The target was the polymer-forming cytoskeletal protein from Methanosarcinales.

Target sequence: METEYIKKHPASDTFIIKRRSFFDKDVILTGNVIVGAGSDFWGDLIVEGDIELGKGSIVKGSITAKNAIIGPNCNIGGNVKVTGNLVLLDGSDITGLAKAEGNMTIRPHVVARATECAGDIEIMGKTDIKSIRSGRKVIARRS

Starting nanobody, numbered sequentially along its chain: QVQLQESGGGLVQAGGSLRLSCAASGNTDDLLEYGWYRQAPGKEREFVAAIFLYRRTAYADSVKGRFTISRDNAKNTVYLQMNSLKPEDTAVYYCASDVFEYWGQGTQVTVSS

All structures were computer models, and effects on binding were predicted from them rather than measured.

## Mutant 1: E33M/A58V

The nanobody mutant E33M/A58V came out ahead of the starting design in the prediction and became the baseline. In CDR1, E33 had hydrogen-bonded to target H9. Methionine gave up that bond but lay against both H9 and I16, plausibly a better match for this partly nonpolar surface. In CDR2, A58 had only grazed target A11, whereas valine rested on S12. Neither substitution could be credited alone.

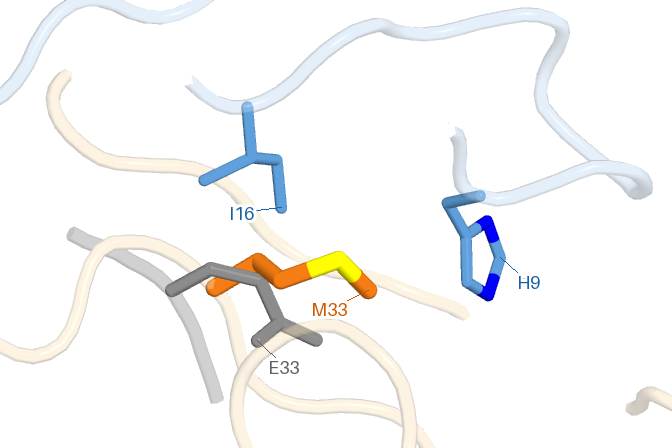
E33M beside target H9 and I16, with the old side chain gray, the new one orange and target residues blue. Only one of the repeated predictions is pictured each time, with dashes for its possible hydrogen bonds; some don't hold up in repeat predictions, and the text doesn't count them.

## Mutant 2: L53R/Y54H

L53R/Y54H was predicted to impair binding severely. In the baseline, binder L53 sat on target I34, while Y54 lay against target E52, L53, I69 and L89. Both CDR2 residues also made backbone hydrogen bonds to target E52. The mutant could not be placed reliably, perhaps because its more polar side chains suited this largely hydrophobic patch poorly.

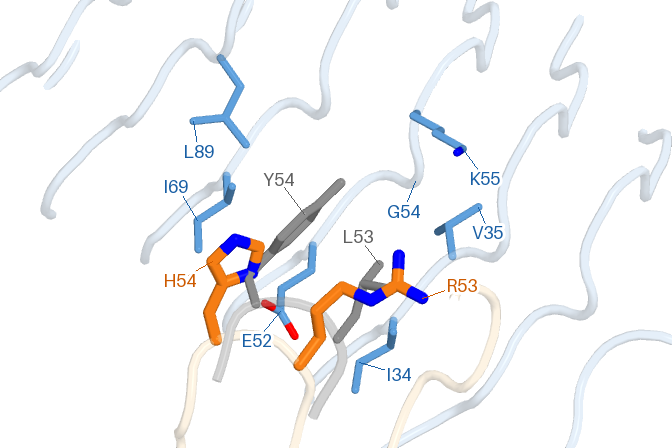
L53R/Y54H with target I34, E52, I69 and L89.

## Mutant 3: L32V/V99W

L32V/V99W came out behind the baseline in the prediction. Valine at 32 retained leucine's contacts with target I34 and G36 but fell short of I16. In CDR3, tryptophan kept target K7 and I16 while exchanging K8 and H9 for E4, Y5, I6 and K18. Binder M33 also lost H9, and D30 switched its salt bridge from target R19 to R20 and K55. The bulky ring may have shifted the interface more than it reinforced it.

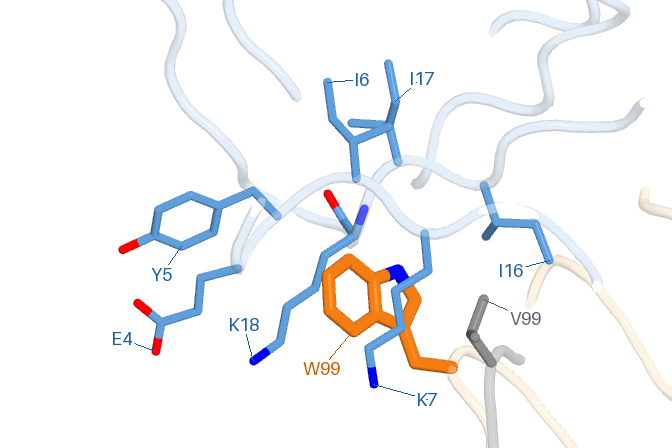
V99W near target Y5, K7, I16 and K18, with the old binder laid onto the new pose.

## Mutant 4: L53W

The prediction put L53W far behind the baseline. Binder L53 had fitted against target I34, but tryptophan yielded no dependable binding arrangement. Since both side chains are hydrophobic, size and shape probably mattered here.

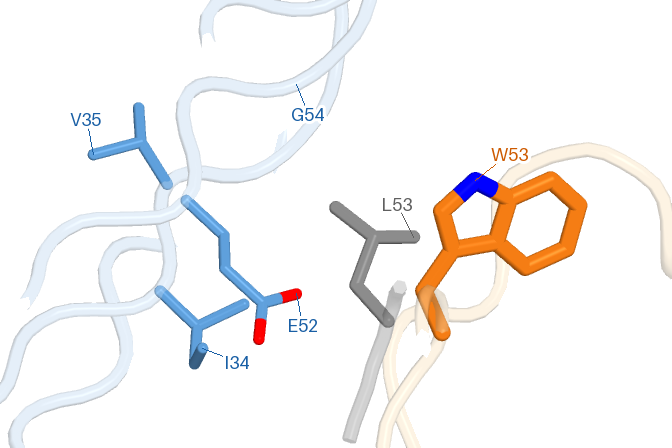
L53W with target I34, V35, E52 and G54.

## Mutant 5: F52Y/R56H

F52Y/R56H was predicted to impair binding greatly. Binder F52 had contacted target S12, T14 and I34; tyrosine left S12 and hydrogen-bonded to T14 and N32. Histidine at 56 formed hydrogen bonds with target D50 and E52 but lacked arginine's salt bridge to E52. Meanwhile, binder Y54 lost its hold on target L53. The new polar contacts may have come at the cost of how CDR2 was seated.

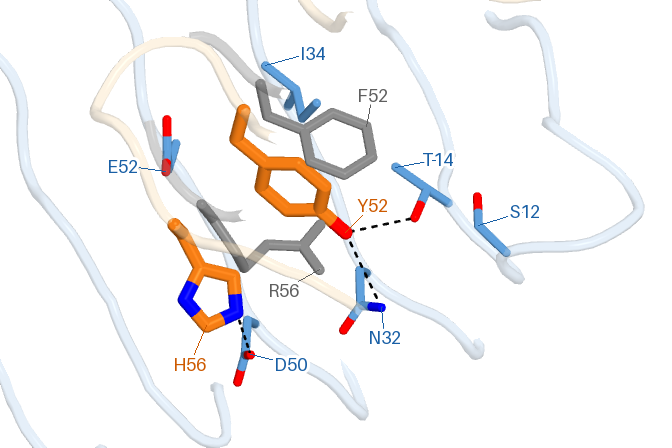
F52Y/R56H with target T14, N32, I34, D50 and E52.

## Mutant 6: L32M/M33I

L32M/M33I fell far behind in the prediction. Binder L32 had spanned target I16, I34 and G36, whereas methionine touched only G36. Isoleucine at 33 kept target I16 but lost H9, and the hydrogen bond from framework Y37 to H9 disappeared. Both positions remained hydrophobic, which pointed to poorer shape complementarity.

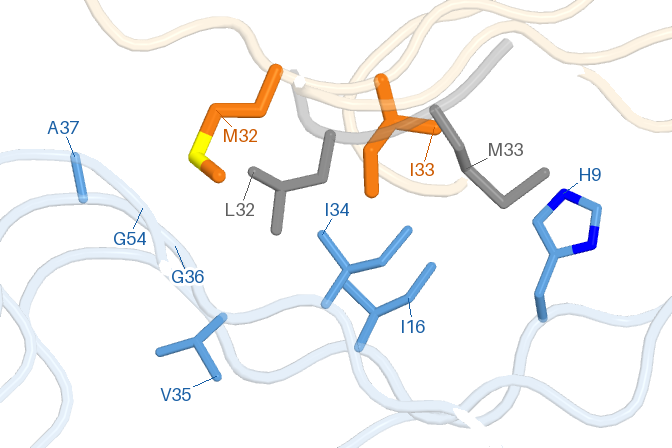
L32M/M33I with target H9, I16, I34 and G36.

## Mutant 7: Y54R

Y54R was predicted to impair binding sharply, and no trustworthy complex emerged. Tyrosine had offered a broad ring to target I69 and L89 and made a hydrogen bond to the backbone of target L53. A flexible, charged arginine presumably could not reproduce that combination.

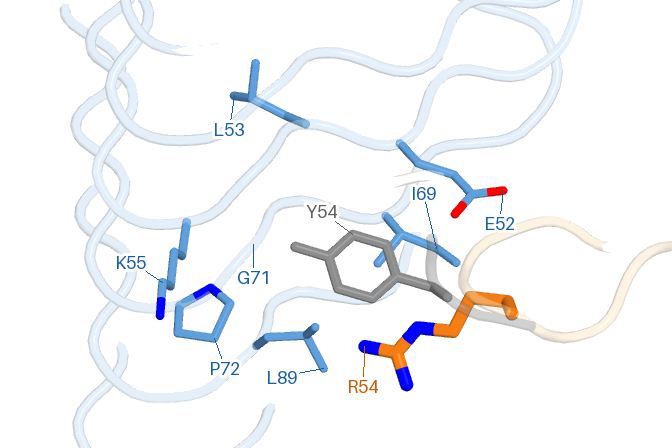
Y54R with target E52, L53, I69 and L89.

## Mutant 8: L53W/Y54I

With L53W/Y54I, the nanobody came out far behind in the prediction. Its position on the target was too uncertain to show what replaced the contacts with target I34, I69 and L89. L53W had already been damaging alone, so the result said little about isoleucine at 54.

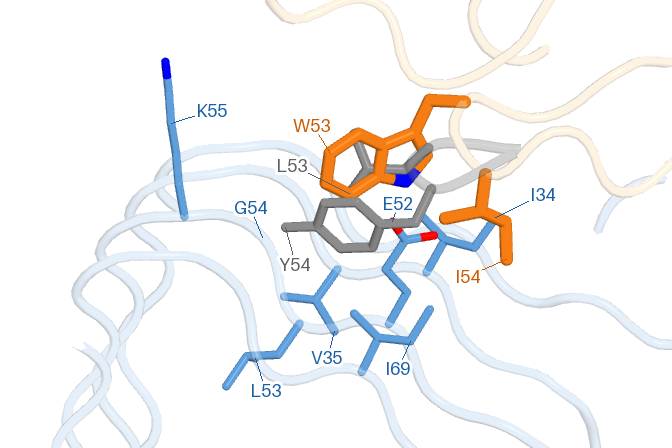
L53W/Y54I with target I34, E52, L53 and I69.

## Mutant 9: Y54V/V58S

A large impairment of binding was predicted for Y54V/V58S. Binder Y54 had covered target I69 and L89, and V58 had touched target S12, but the mutant had no well-defined placement. Valine may have been too short to fill the tyrosine's site, although this pair alone could not apportion the effect.

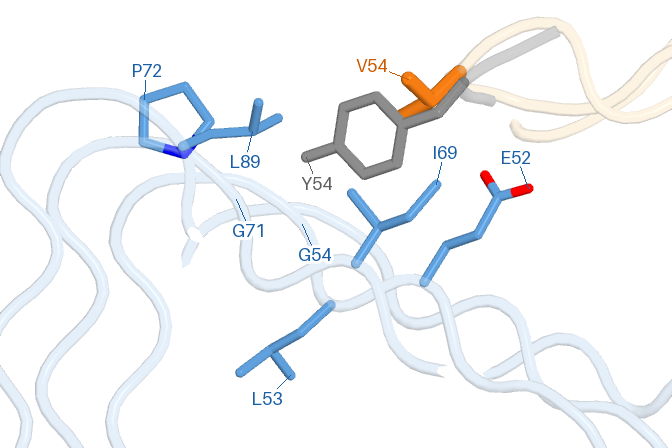
Y54V with target E52, L53, I69 and L89.

## Mutant 10: M33D/V99N

M33D/V99N came out far behind the baseline in the prediction. Binder M33 and V99 had both leaned on target H9 and I16. Aspartate merely brushed I16, while asparagine kept I16 but lost K7, K8 and H9. The salt bridge from binder D30 to target R19 also vanished. Short polar side chains are costly to remove from water and probably gained little against isoleucine.

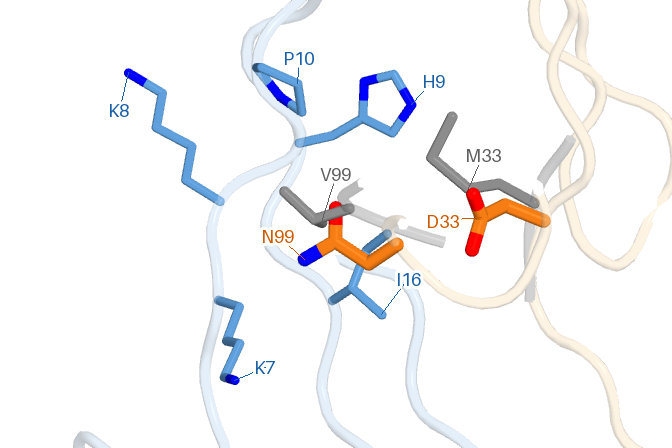
M33D/V99N with target K7, K8, H9 and I16.

## Mutant 11: V58S

V58S was predicted to improve binding, giving a new baseline with M33 and S58. Valine had pressed against target S12, whereas serine only skimmed A11 and S12, and binder Y54 lost its packing against target L53. These contacts did not explain the gain. The result did, however, implicate Y54V in the decline of mutant 9.

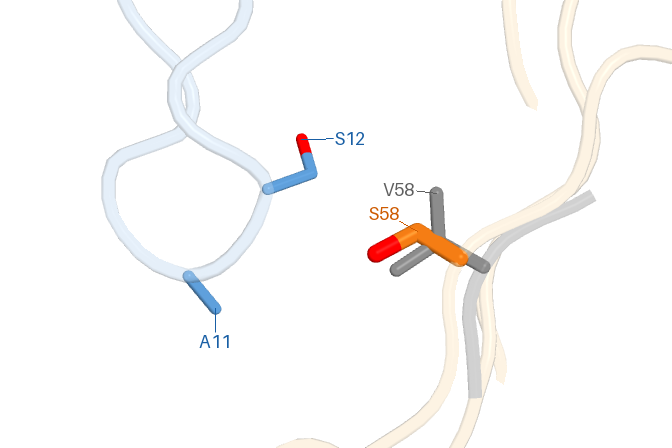
V58S with target A11 and S12.

## Mutant 12: D30W/M33V

The prediction placed D30W/M33V far behind the new baseline. Tryptophan removed the negative charge that had paired with target R19, and valine shortened the side chain that had reached target H9 and I16. Either could have been responsible, and the model was too uncertain to reveal new contacts.

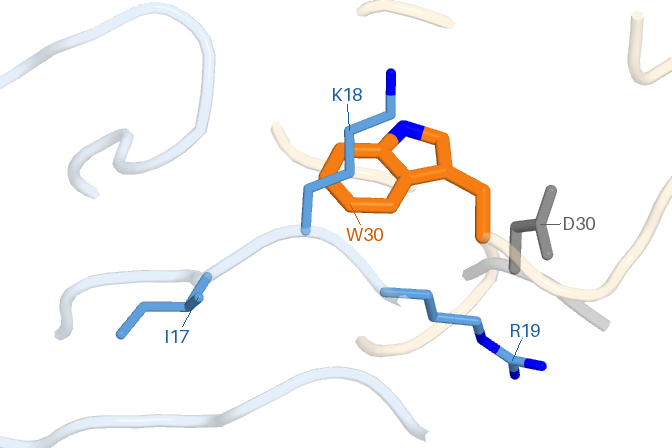
D30W with target I17, K18 and R19.

## Mutant 13: M33N/R56T

M33N/R56T was predicted to impair binding substantially. Asparagine lost methionine's contact with target H9 and scarcely reached I16, much as aspartate had. Binder R56 had engaged target T14 and N32 and formed a salt bridge with E52; threonine offered only a hydrogen bond to E52. Binder Y54 also lost its bond to the backbone of target L53. Both shorter side chains seemed to leave their sites underfilled.

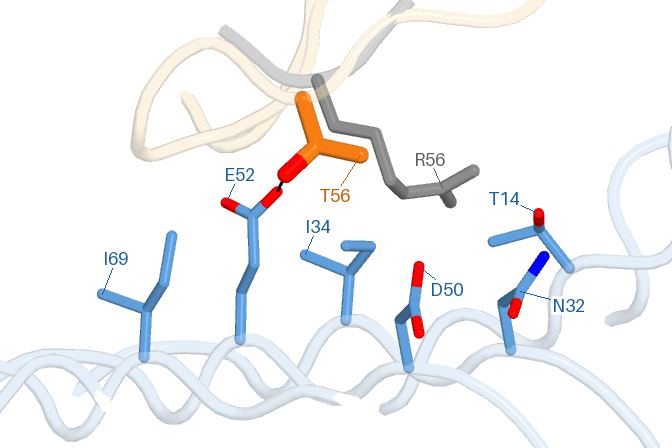
R56T with target T14, N32 and E52.

## Mutant 14: R56L/D98G

R56L/D98G came out ahead in the prediction, and both substitutions joined the baseline. Leucine gave up arginine's salt bridge to target E52 and hydrogen bond to T14, instead lying against N32 and D50 and making a backbone hydrogen bond to E52. Binder R55 gained a backbone bond to E52 too, and Y54 again nestled against target L53. Closer pairing of CDR2 with this target strand may have outweighed the lost charge pair. Neither aspartate nor glycine at 98 contacted the target consistently, but an indirect contribution through CDR3 remained possible.

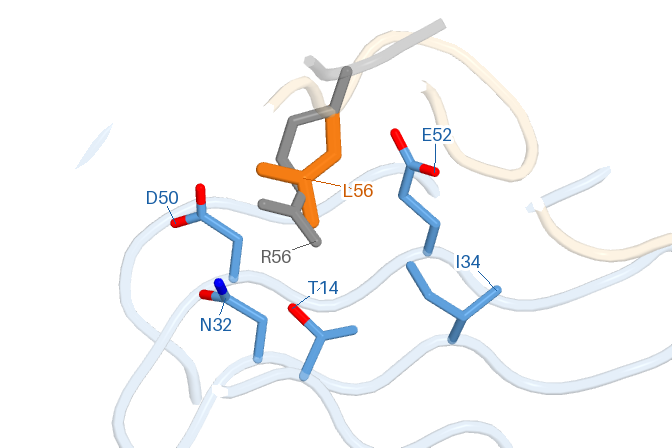
R56L with target T14, N32, D50 and E52.

## Mutant 15: D29E/F100G

D29E/F100G was predicted to impair binding relative to that baseline. Binder D29 had made no lasting contact, whereas the longer glutamate formed a salt bridge with target R19. Glycine at 100 removed the ring that had rested on target H9, and binder F52, Y54 and L56 each lost some contact. The added charge pair apparently did not compensate for the lost packing.

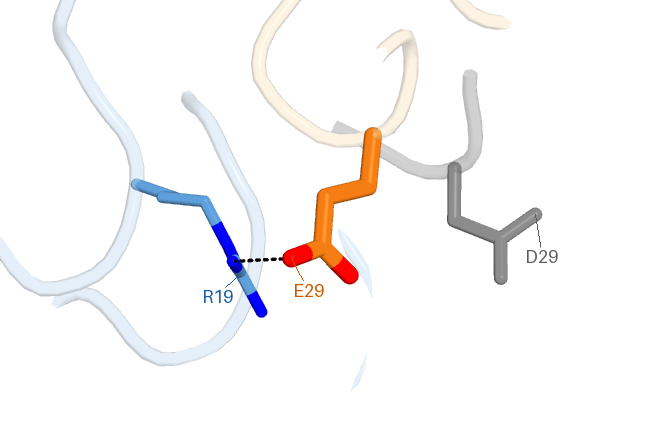
D29E with target R19.

## The resulting design

Mutant 14 was the best overall. Carrying E33M/R56L/A58S/D98G relative to the starting nanobody, it came out far ahead of that design in the prediction, with a confidently modelled interface.

Final sequence: QVQLQESGGGLVQAGGSLRLSCAASGNTDDLLMYGWYRQAPGKEREFVAAIFLYRLTSYADSVKGRFTISRDNAKNTVYLQMNSLKPEDTAVYYCASGVFEYWGQGTQVTVSS

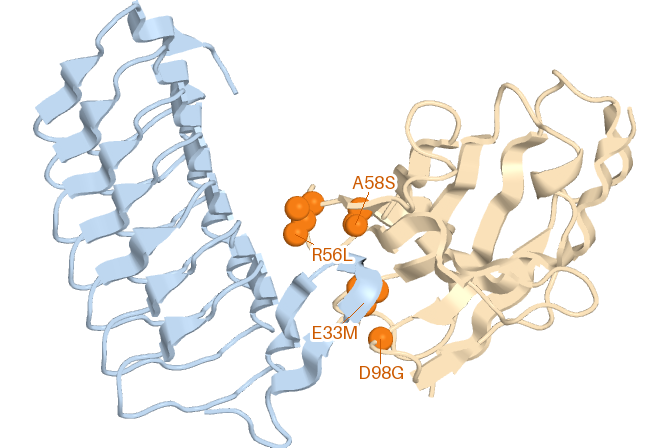
The whole final complex, with the target pale blue, the binder pale orange and side chains that differ from the start as orange spheres.

The predictions favored a binder whose CDR2 made backbone hydrogen bonds to target E52 and covered the hydrophobic surface nearby. This meant binder F52 and L53 on target I34, the aromatic Y54 on target I69 and L89, and a small serine at 58. Leucine served at 56, at least alongside G98, so a salt bridge there was dispensable.

Around target H9 and I16, they favored well-fitted nonpolar side chains: binder L32, the long and flexible M33, the compact V99 and the aromatic F100, supported by framework Y37 and F47. Acidic binder residues D30 and E101 completed the interface by pairing with target R19 and K7, respectively.

The clearest things to avoid were tryptophan at binder position 53 and loss of the tyrosine at 54. Paired substitutions also argued, less directly, against short polar or β-branched residues at 33, tryptophan or asparagine at 99, and new polar contacts gained at the expense of existing packing.